Side-chain substitutions in a nanobody against adenylate kinase

The target is a bacterial adenylate kinase, with the sequence: MRLILLGPPGVGKGTQGRRLSQVQGWALISTGEMLREAGTRGTPLGLEARRRMDAGQLVSDEIMIGLVRERTALDDASKGFVLDGFPRTVPQAEALDALLEERGQRLDAVVSLNAPETELVRRLSDRRECPVCKRAYNRGSSAPKNGAHCDDHPEVELKSRADDAPETVRERLKVYREQTAPLIDYYGRCGRLLEVTGLGEPDAVFRTMQEALAARQQDR

The binder is a nanobody, numbered sequentially along its chain, and starts as: QVQLVESGGGSVQAGGSLRLSCAASGSISSLYQMAWFRQAPGKGREGVAVINDYGEYEDAVKGRFTISQDNAKNTLYLQMNSLKPEDTAMYYCAANSLKDLIGPVLRPLLYSYWGQGTQVTVSS

Predicted starting complex, target first:
């Protein structure tokens, strides 16, 4: 299947994307990783993207669309892929649709993971990490074995991240909603949007997502 | 813990240039967004430019200001050309570790680490 994965900070989007890749064999295509790896294959477009990023310049929509075109054409994406971080705008979504149509392909679903804001704020605010190894802990899903200390560094007290303060988290959620609202409308109108709860344990969320994807394949 | 220290501010005539530097130290390997903000007297802090995988500039400075970073990501720069009196402000370096957000991210509440600022004064 060819998917887009959407989800606010704290919903577990990265965990679910990695599991889809591992279980289904679909290539996980993160725009951040794609940009960081730009130029490593020596393509003219990849080298231009690297040059612009090294100069602190913006990567244009044309370059981003072209990088996605190159990445989705690789052999490891032939069985399907999961896009994370692209598209970010309706023009980019339209360009992706055109790119797939040129190949006789289509986007199968846009999976939108979601949870109530209060839960997302709680999850991120309750997150702790070891200042030495950066291992992350959360009371509800990956609690430390020794109370307030790192499992691997028992003398080291776990710390909250400055970026996980509730006020910062609410601003992160506001940015996410503003950025994604037009995309949600776009994909909702064309019948590709698939809402999936991010509430519960990661395994339960994954099963719910798999069931929703399976139901969509039967309808198509 | 991250510490940010700005330098390179000063006074310049309109049309002139300045280059600001921000030295980052401490646990900097986790940083993702590195940005310049500015605050004119009596106003709130406003974004100027950010460096991350995508980059972003405020419209008022596009073409005049350039953000850049050294390879070790220890030092953030702001090259400011064609300065105007309205560019007069205290300039702040700011950083966060938020990889989940892709512009617009020039919002002060997203940044947990701040320098003390360097003054830029542009006379007419």

All structures and changes in binding described here are computed predictions, and none has been confirmed by measurement.

The first variant carries L98W and D100I in the binder's CDR3, and the computed result is weaker binding than for the starting design. Originally, L98 lies against target D163 and R172, while D100 forms a salt bridge with R172. The variant cannot be placed reliably on the target, so its contacts are unknown. Isoleucine cannot pair with a positive charge and tryptophan needs more room than leucine, so either substitution could be responsible.

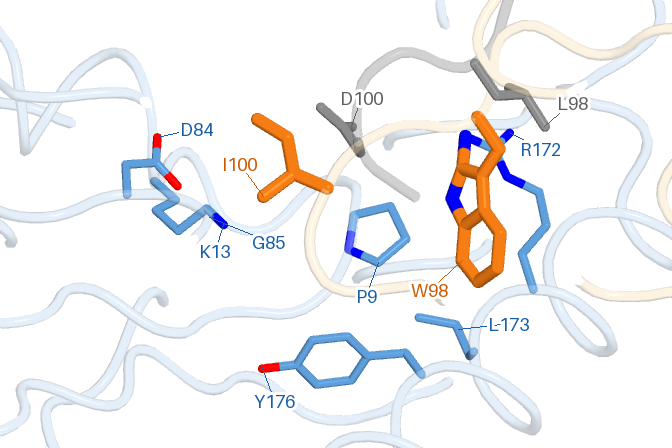
L98W and D100I near target P9, R172 and Y176, with old side chains in gray, new ones in orange and target residues in blue. In every panel, a dashed line is a polar contact in that particular model; the description keeps to bonds found in a majority of the models.

Predicted affinity following L98A and L110T, both in CDR3, turns out far lower. The two leucines flank target R172, with L98 also reaching target D163 and L110 reaching target E171. No dependable model of the new complex emerges. Long charged side chains have nonpolar stems, and the smaller alanine and threonine would probably cover these less well.

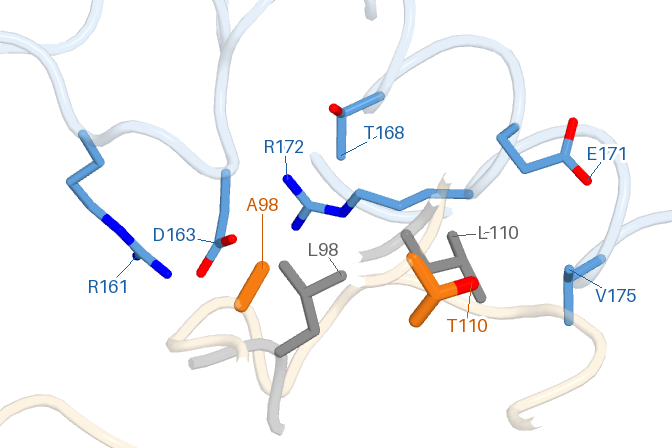
L98A and L110T, laid onto the earlier design's pose, near target D163, E171 and R172.

The CDR3 pair L110I and Y113R renders the binder much less sticky toward the target in the prediction. Binder L110 rests on target E171 and R172, whereas Y113 only grazes target A162, and the variant's position is uncertain. Isoleucine branches closer to the backbone than leucine, and arginine replaces a ring with a flexible, charged chain. Their effects cannot be separated here.

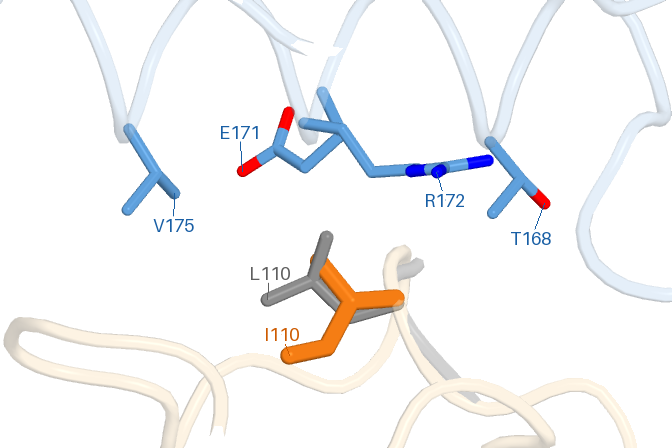
L110I, laid onto the earlier design's pose, near target E171, R172 and V175.

Modelled affinity following I51S in CDR2 decreases sharply relative to the best design so far, still the starting one. Binder I51 sits against target G56, and with serine there is no trustworthy binding arrangement. Glycine leaves backbone exposed for a nonpolar neighbor to cover. A small polar serine may do this poorly, or may give less support to the binder's own loop.

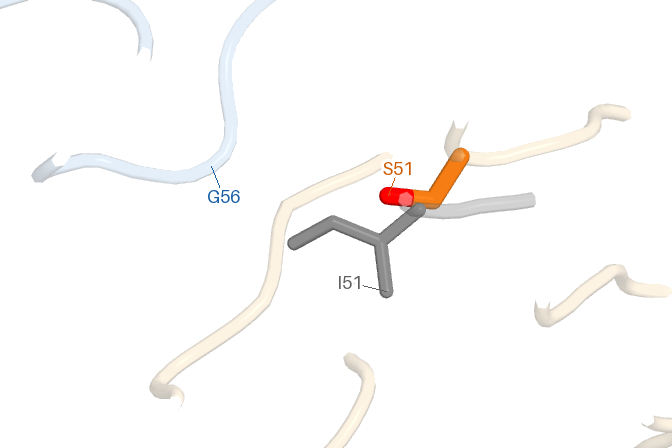
I51S beside target G56.

Y54V, also in CDR2, makes predicted binding about the same. The tyrosine hydrogen-bonds to target T31 and lies against target M64 and R88, while valine only brushes target L58 and R88. Elsewhere, binder S68 meets target G56 and binder I102 meets target Y176 and T180, but binder R107 loses its packing against target E171, and hydrogen bonds to target T168 and A162 disappear. These gains and losses may offset one another. The starting design is retained.

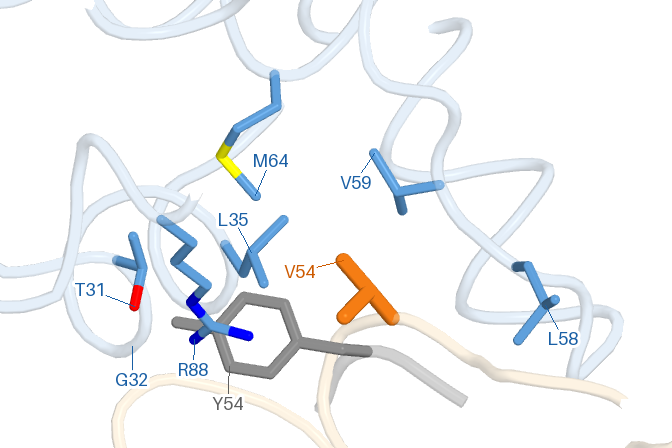
Y54V among target T31, L58, M64 and R88.

The computed result for Y113L in CDR3 is much weaker binding. The tyrosine has only a marginal contact with target A162, yet the leucine variant finds no convincing position on the target. The contacts do not explain this. Since the earlier variant with arginine here also fares badly, the ring may help to shape CDR3.

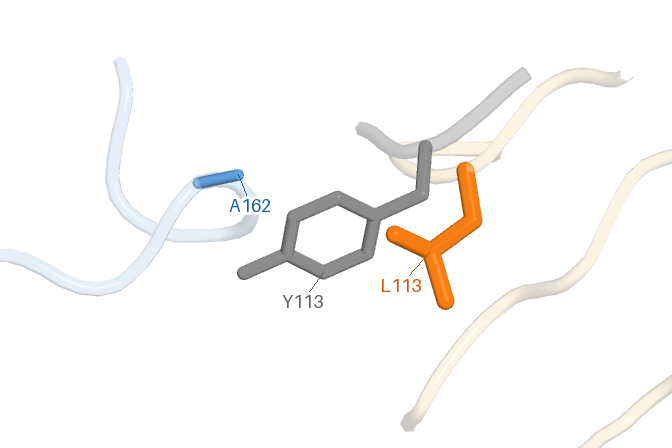
Y113L near target A162.

Expected affinity following S27F in CDR1 turns out far lower. The serine just reaches target K134, and the placement of the phenylalanine variant is unresolved. Losing so faint a contact hardly accounts for the result, although a bulky ring might crowd the target or disturb the loop.

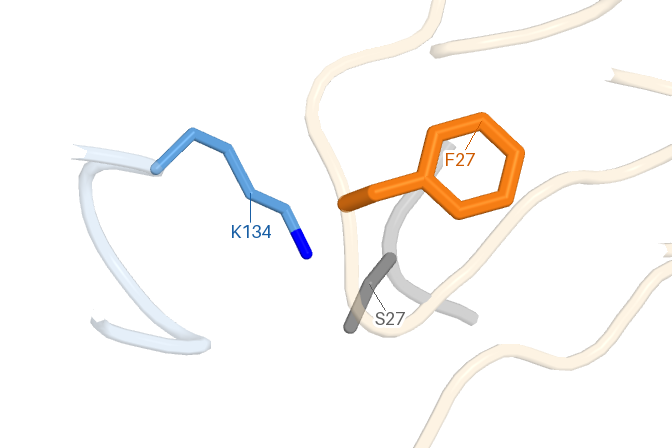
S27F near target K134.

E56Q in CDR2 renders the binder stickier toward the target, according to the prediction. Both glutamate and glutamine only skim target L58, and binder S112 loses its hydrogen bond to the backbone of target A162. These contacts offer no explanation. Glutamine keeps the size of glutamate without its charge, which may be easier to accommodate beside a leucine. This variant becomes the best design so far.

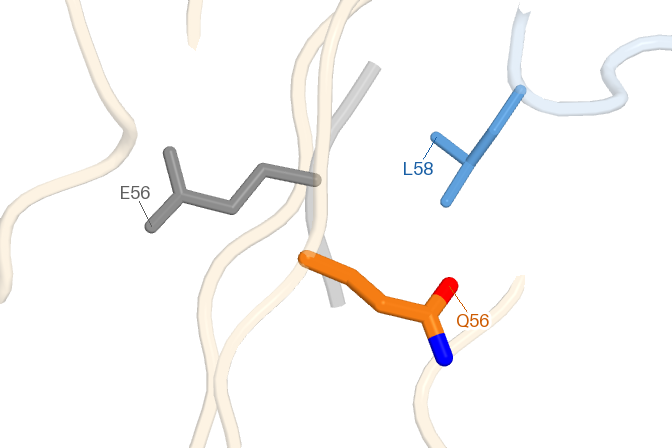
E56Q beside target L58.

With I102L and V105T added in CDR3, predicted affinity increases over that of the E56Q design. Binder position 102 keeps its backbone hydrogen bonds to target R88 and Q179, while its packing shifts from R88 and Q179 to Q179 and T180. T105 touches target V175 more lightly than valine did, but binder L110 now reaches V175, and the backbone of binder P104 bonds to target Q179. The loop may settle more snugly along this helix, though neither substitution can be credited alone. Both are carried forward.

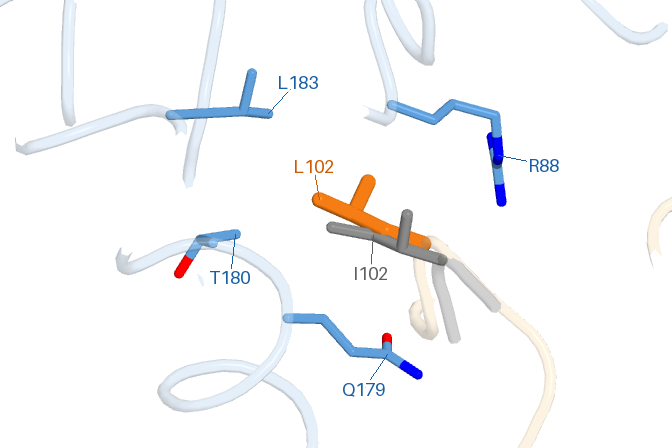
I102L among target R88, Q179, T180 and L183.

P104N and T105F, in the same loop, make modelled binding weaker. Phenylalanine restores packing against target V175, but asparagine loses the backbone bond that proline made to target Q179. Binder S97 gains backbone bonds to target R161 and D163, and binder L101 meets target R172. Meanwhile, binder Y32 and Y54 lose their hold on target R88, and binder I51 leaves target L58. A more flexible loop bearing a larger side chain may shift the whole binder, and the pair is dropped.

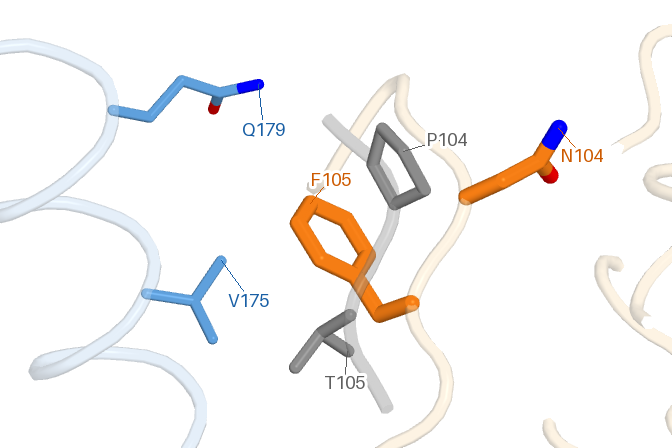
T105F and P104N near target V175 and Q179.

For Y57Q in CDR2 together with K99R in CDR3, the computed result is tighter binding. The tyrosine lay against target L58, whereas glutamine has no lasting target contact, and neither does lysine or arginine at binder position 99. Binder I51 also parts from target L58, and binder Q56 loses a hydrogen bond to target R88. The gain is a hydrogen bond between the backbones of binder Y54 and target V59, so any benefit is probably indirect, perhaps through a repositioned CDR2. This is now the best design so far.

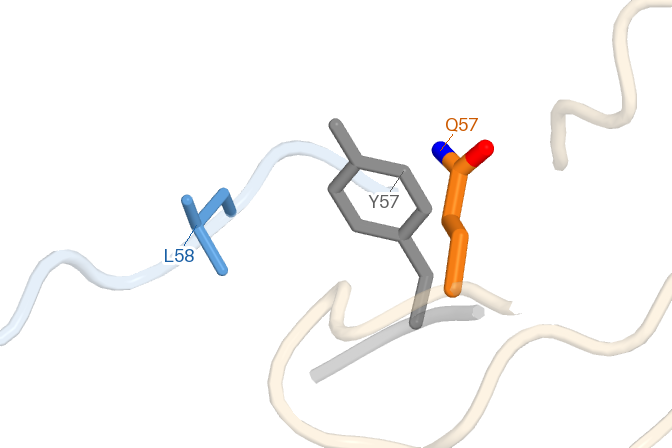
Y57Q near target L58.

Predicted affinity following D53S and E58V in CDR2 turns out essentially unchanged. Binder position 53 only grazes target M53 with either side chain, and binder position 58 makes no persistent contact before or after. The backbone bond from binder P104 to target Q179 is lost without evident cost. These two negative charges seem to contribute little, and the pair is not adopted at this step.

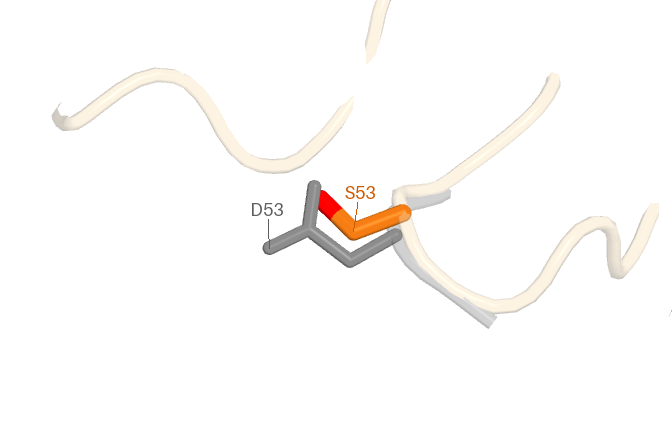
D53S, with no target residue close enough to be drawn.

R107D in CDR3 is predicted to render the binder far less sticky toward the target. The arginine stretches across target E171, K174 and V175 and forms salt bridges with target E171 and E178, despite the nearby positive charge of K174. The aspartate variant cannot be positioned with any certainty. A short, negative side chain would be expected to give up the packing and replace attraction to the glutamates with repulsion.

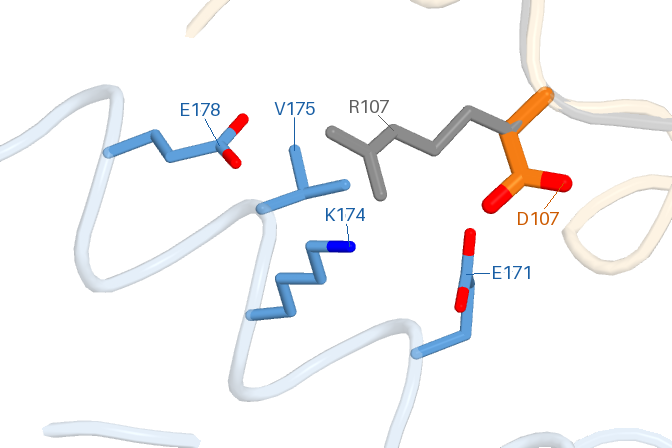
R107D, laid onto the earlier design's pose, near target E171, K174, V175 and E178.

Following Y32E in CDR1, Y54F in CDR2, and L98V and L110Y in CDR3, computed affinity decreases greatly relative to the best design so far. E32 loses the tyrosine's hydrogen bond to target R88. F54 stays against target L35 and R88 and trades target T31 for G32, but lacks the backbone bond to target V59. V98 keeps the leucine's partners, while Y110 retains target R172 and gives up target E171 and V175. Binder L109 also leaves target E167 and T168, and binder N71 loses its bond to target M53. New hydrogen bonds from binder S97 and S112 to target D163 apparently cannot compensate. The losses are too widespread to assign to one substitution.

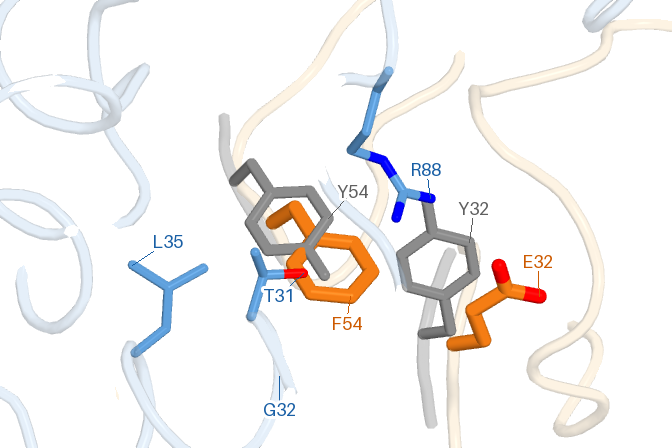
Y54F and Y32E near target T31, G32, L35 and R88.

I51M in CDR2, combined with G103N, R107L and S112Y in CDR3, makes predicted binding weaker. M51 touches target G56 as lightly as isoleucine now does, N103 preserves the backbone bond to target Q179, and Y112 exchanges a faint contact with target D163 for packing against target A162. L107 keeps only target E171 and can form no salt bridges. Binder T105 replaces P104 in bonding to target Q179, while binder N71 stops packing against target D54 and binder L110 leaves target V175. The missing salt bridges are a plausible cause, consistent with R107D, but the other substitutions may contribute.

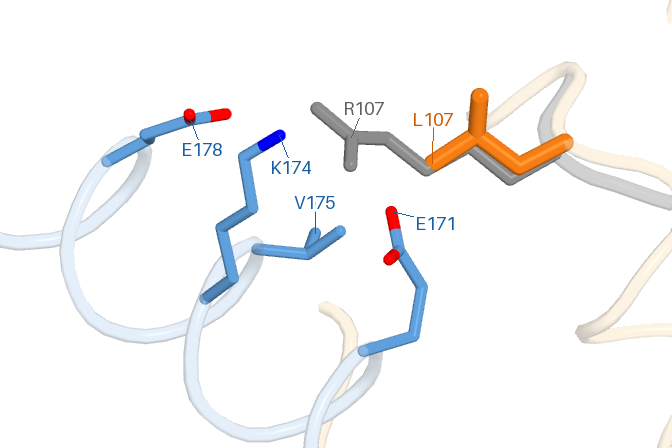
R107L near target E171, K174, V175 and E178.

The computed result for I28T in CDR1, D53S and E58V in CDR2, and D100E in CDR3 is tighter binding. Binder positions 28 and 58 have no stable target contact before or after, and position 53 still just brushes target M53. E100 keeps the aspartate's salt bridge with target R172 and its packing against target P9, and the longer side chain also reaches target Y176. The bond from binder P104 to target Q179 is again lost. Because D53S and E58V made little difference as a pair, the gain may come from D100E or I28T, but neither is tested alone. All four are kept.

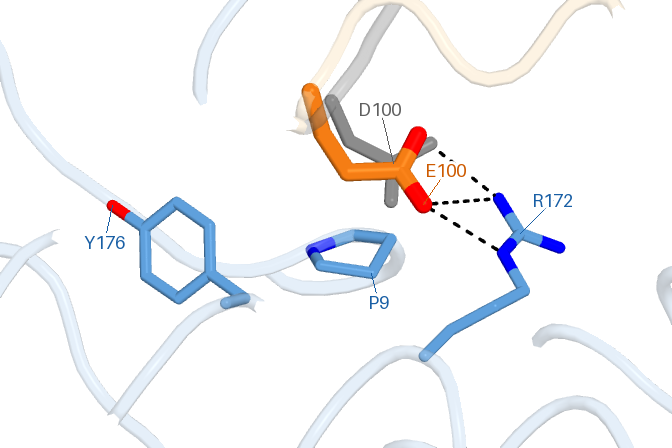
D100E among target P9, R172 and Y176.

This last variant is the best design overall, with a confidently modelled interface and far stronger predicted binding than the start. It carries I28T, D53S, E56Q, Y57Q, E58V, K99R, D100E, I102L and V105T, and its sequence is: QVQLVESGGGSVQAGGSLRLSCAASGSTSSLYQMAWFRQAPGKGREGVAVINSYGQQVDAVKGRFTISQDNAKNTLYLQMNSLKPEDTAMYYCAANSLRELLGPTLRPLLYSYWGQGTQVTVSS

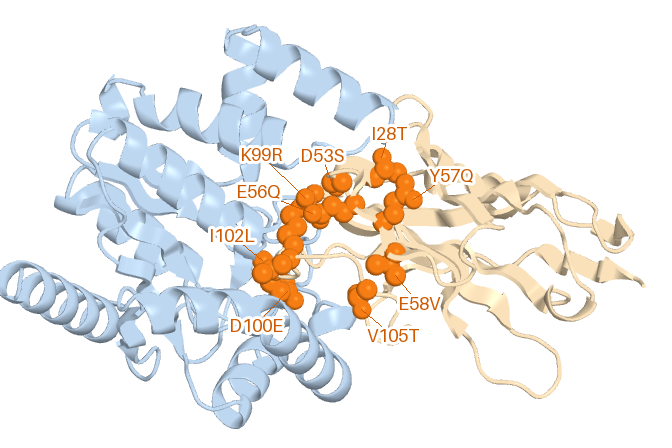
The final complex, with the target in pale blue, the binder in pale orange and side chains that differ from the start as orange spheres.

Against this target, the predictions favor a CDR3 that matches the charges along the helix bearing target E171, R172 and E178. Binder position 100 suits an acidic side chain facing R172, and position 107 suits an arginine spanning the two glutamates. Leucines at binder positions 98, 101, 102, 109 and 110 cover target D163, E167, T168, V175, Q179, T180 and the stems of E171 and R172, while the backbone of binder residues 101 to 103 bonds to target R88 and Q179. Beyond CDR3, the favored design has Y32 bonding to target R88, the more replaceable Y54 lying against target T31 and L35, and framework Q69 and N71 meeting target G56, M53 and D54. Neutral glutamine is preferred to glutamate at binder position 56.

The predictions argue against a negative charge at binder position 107 and, less directly, against removing the charges at 100 and 107 or reshaping the leucines at 98 and 110. They also favor keeping binder S27, I51 and Y113, where a single substitution carries a large predicted cost even though contact with the target is modest.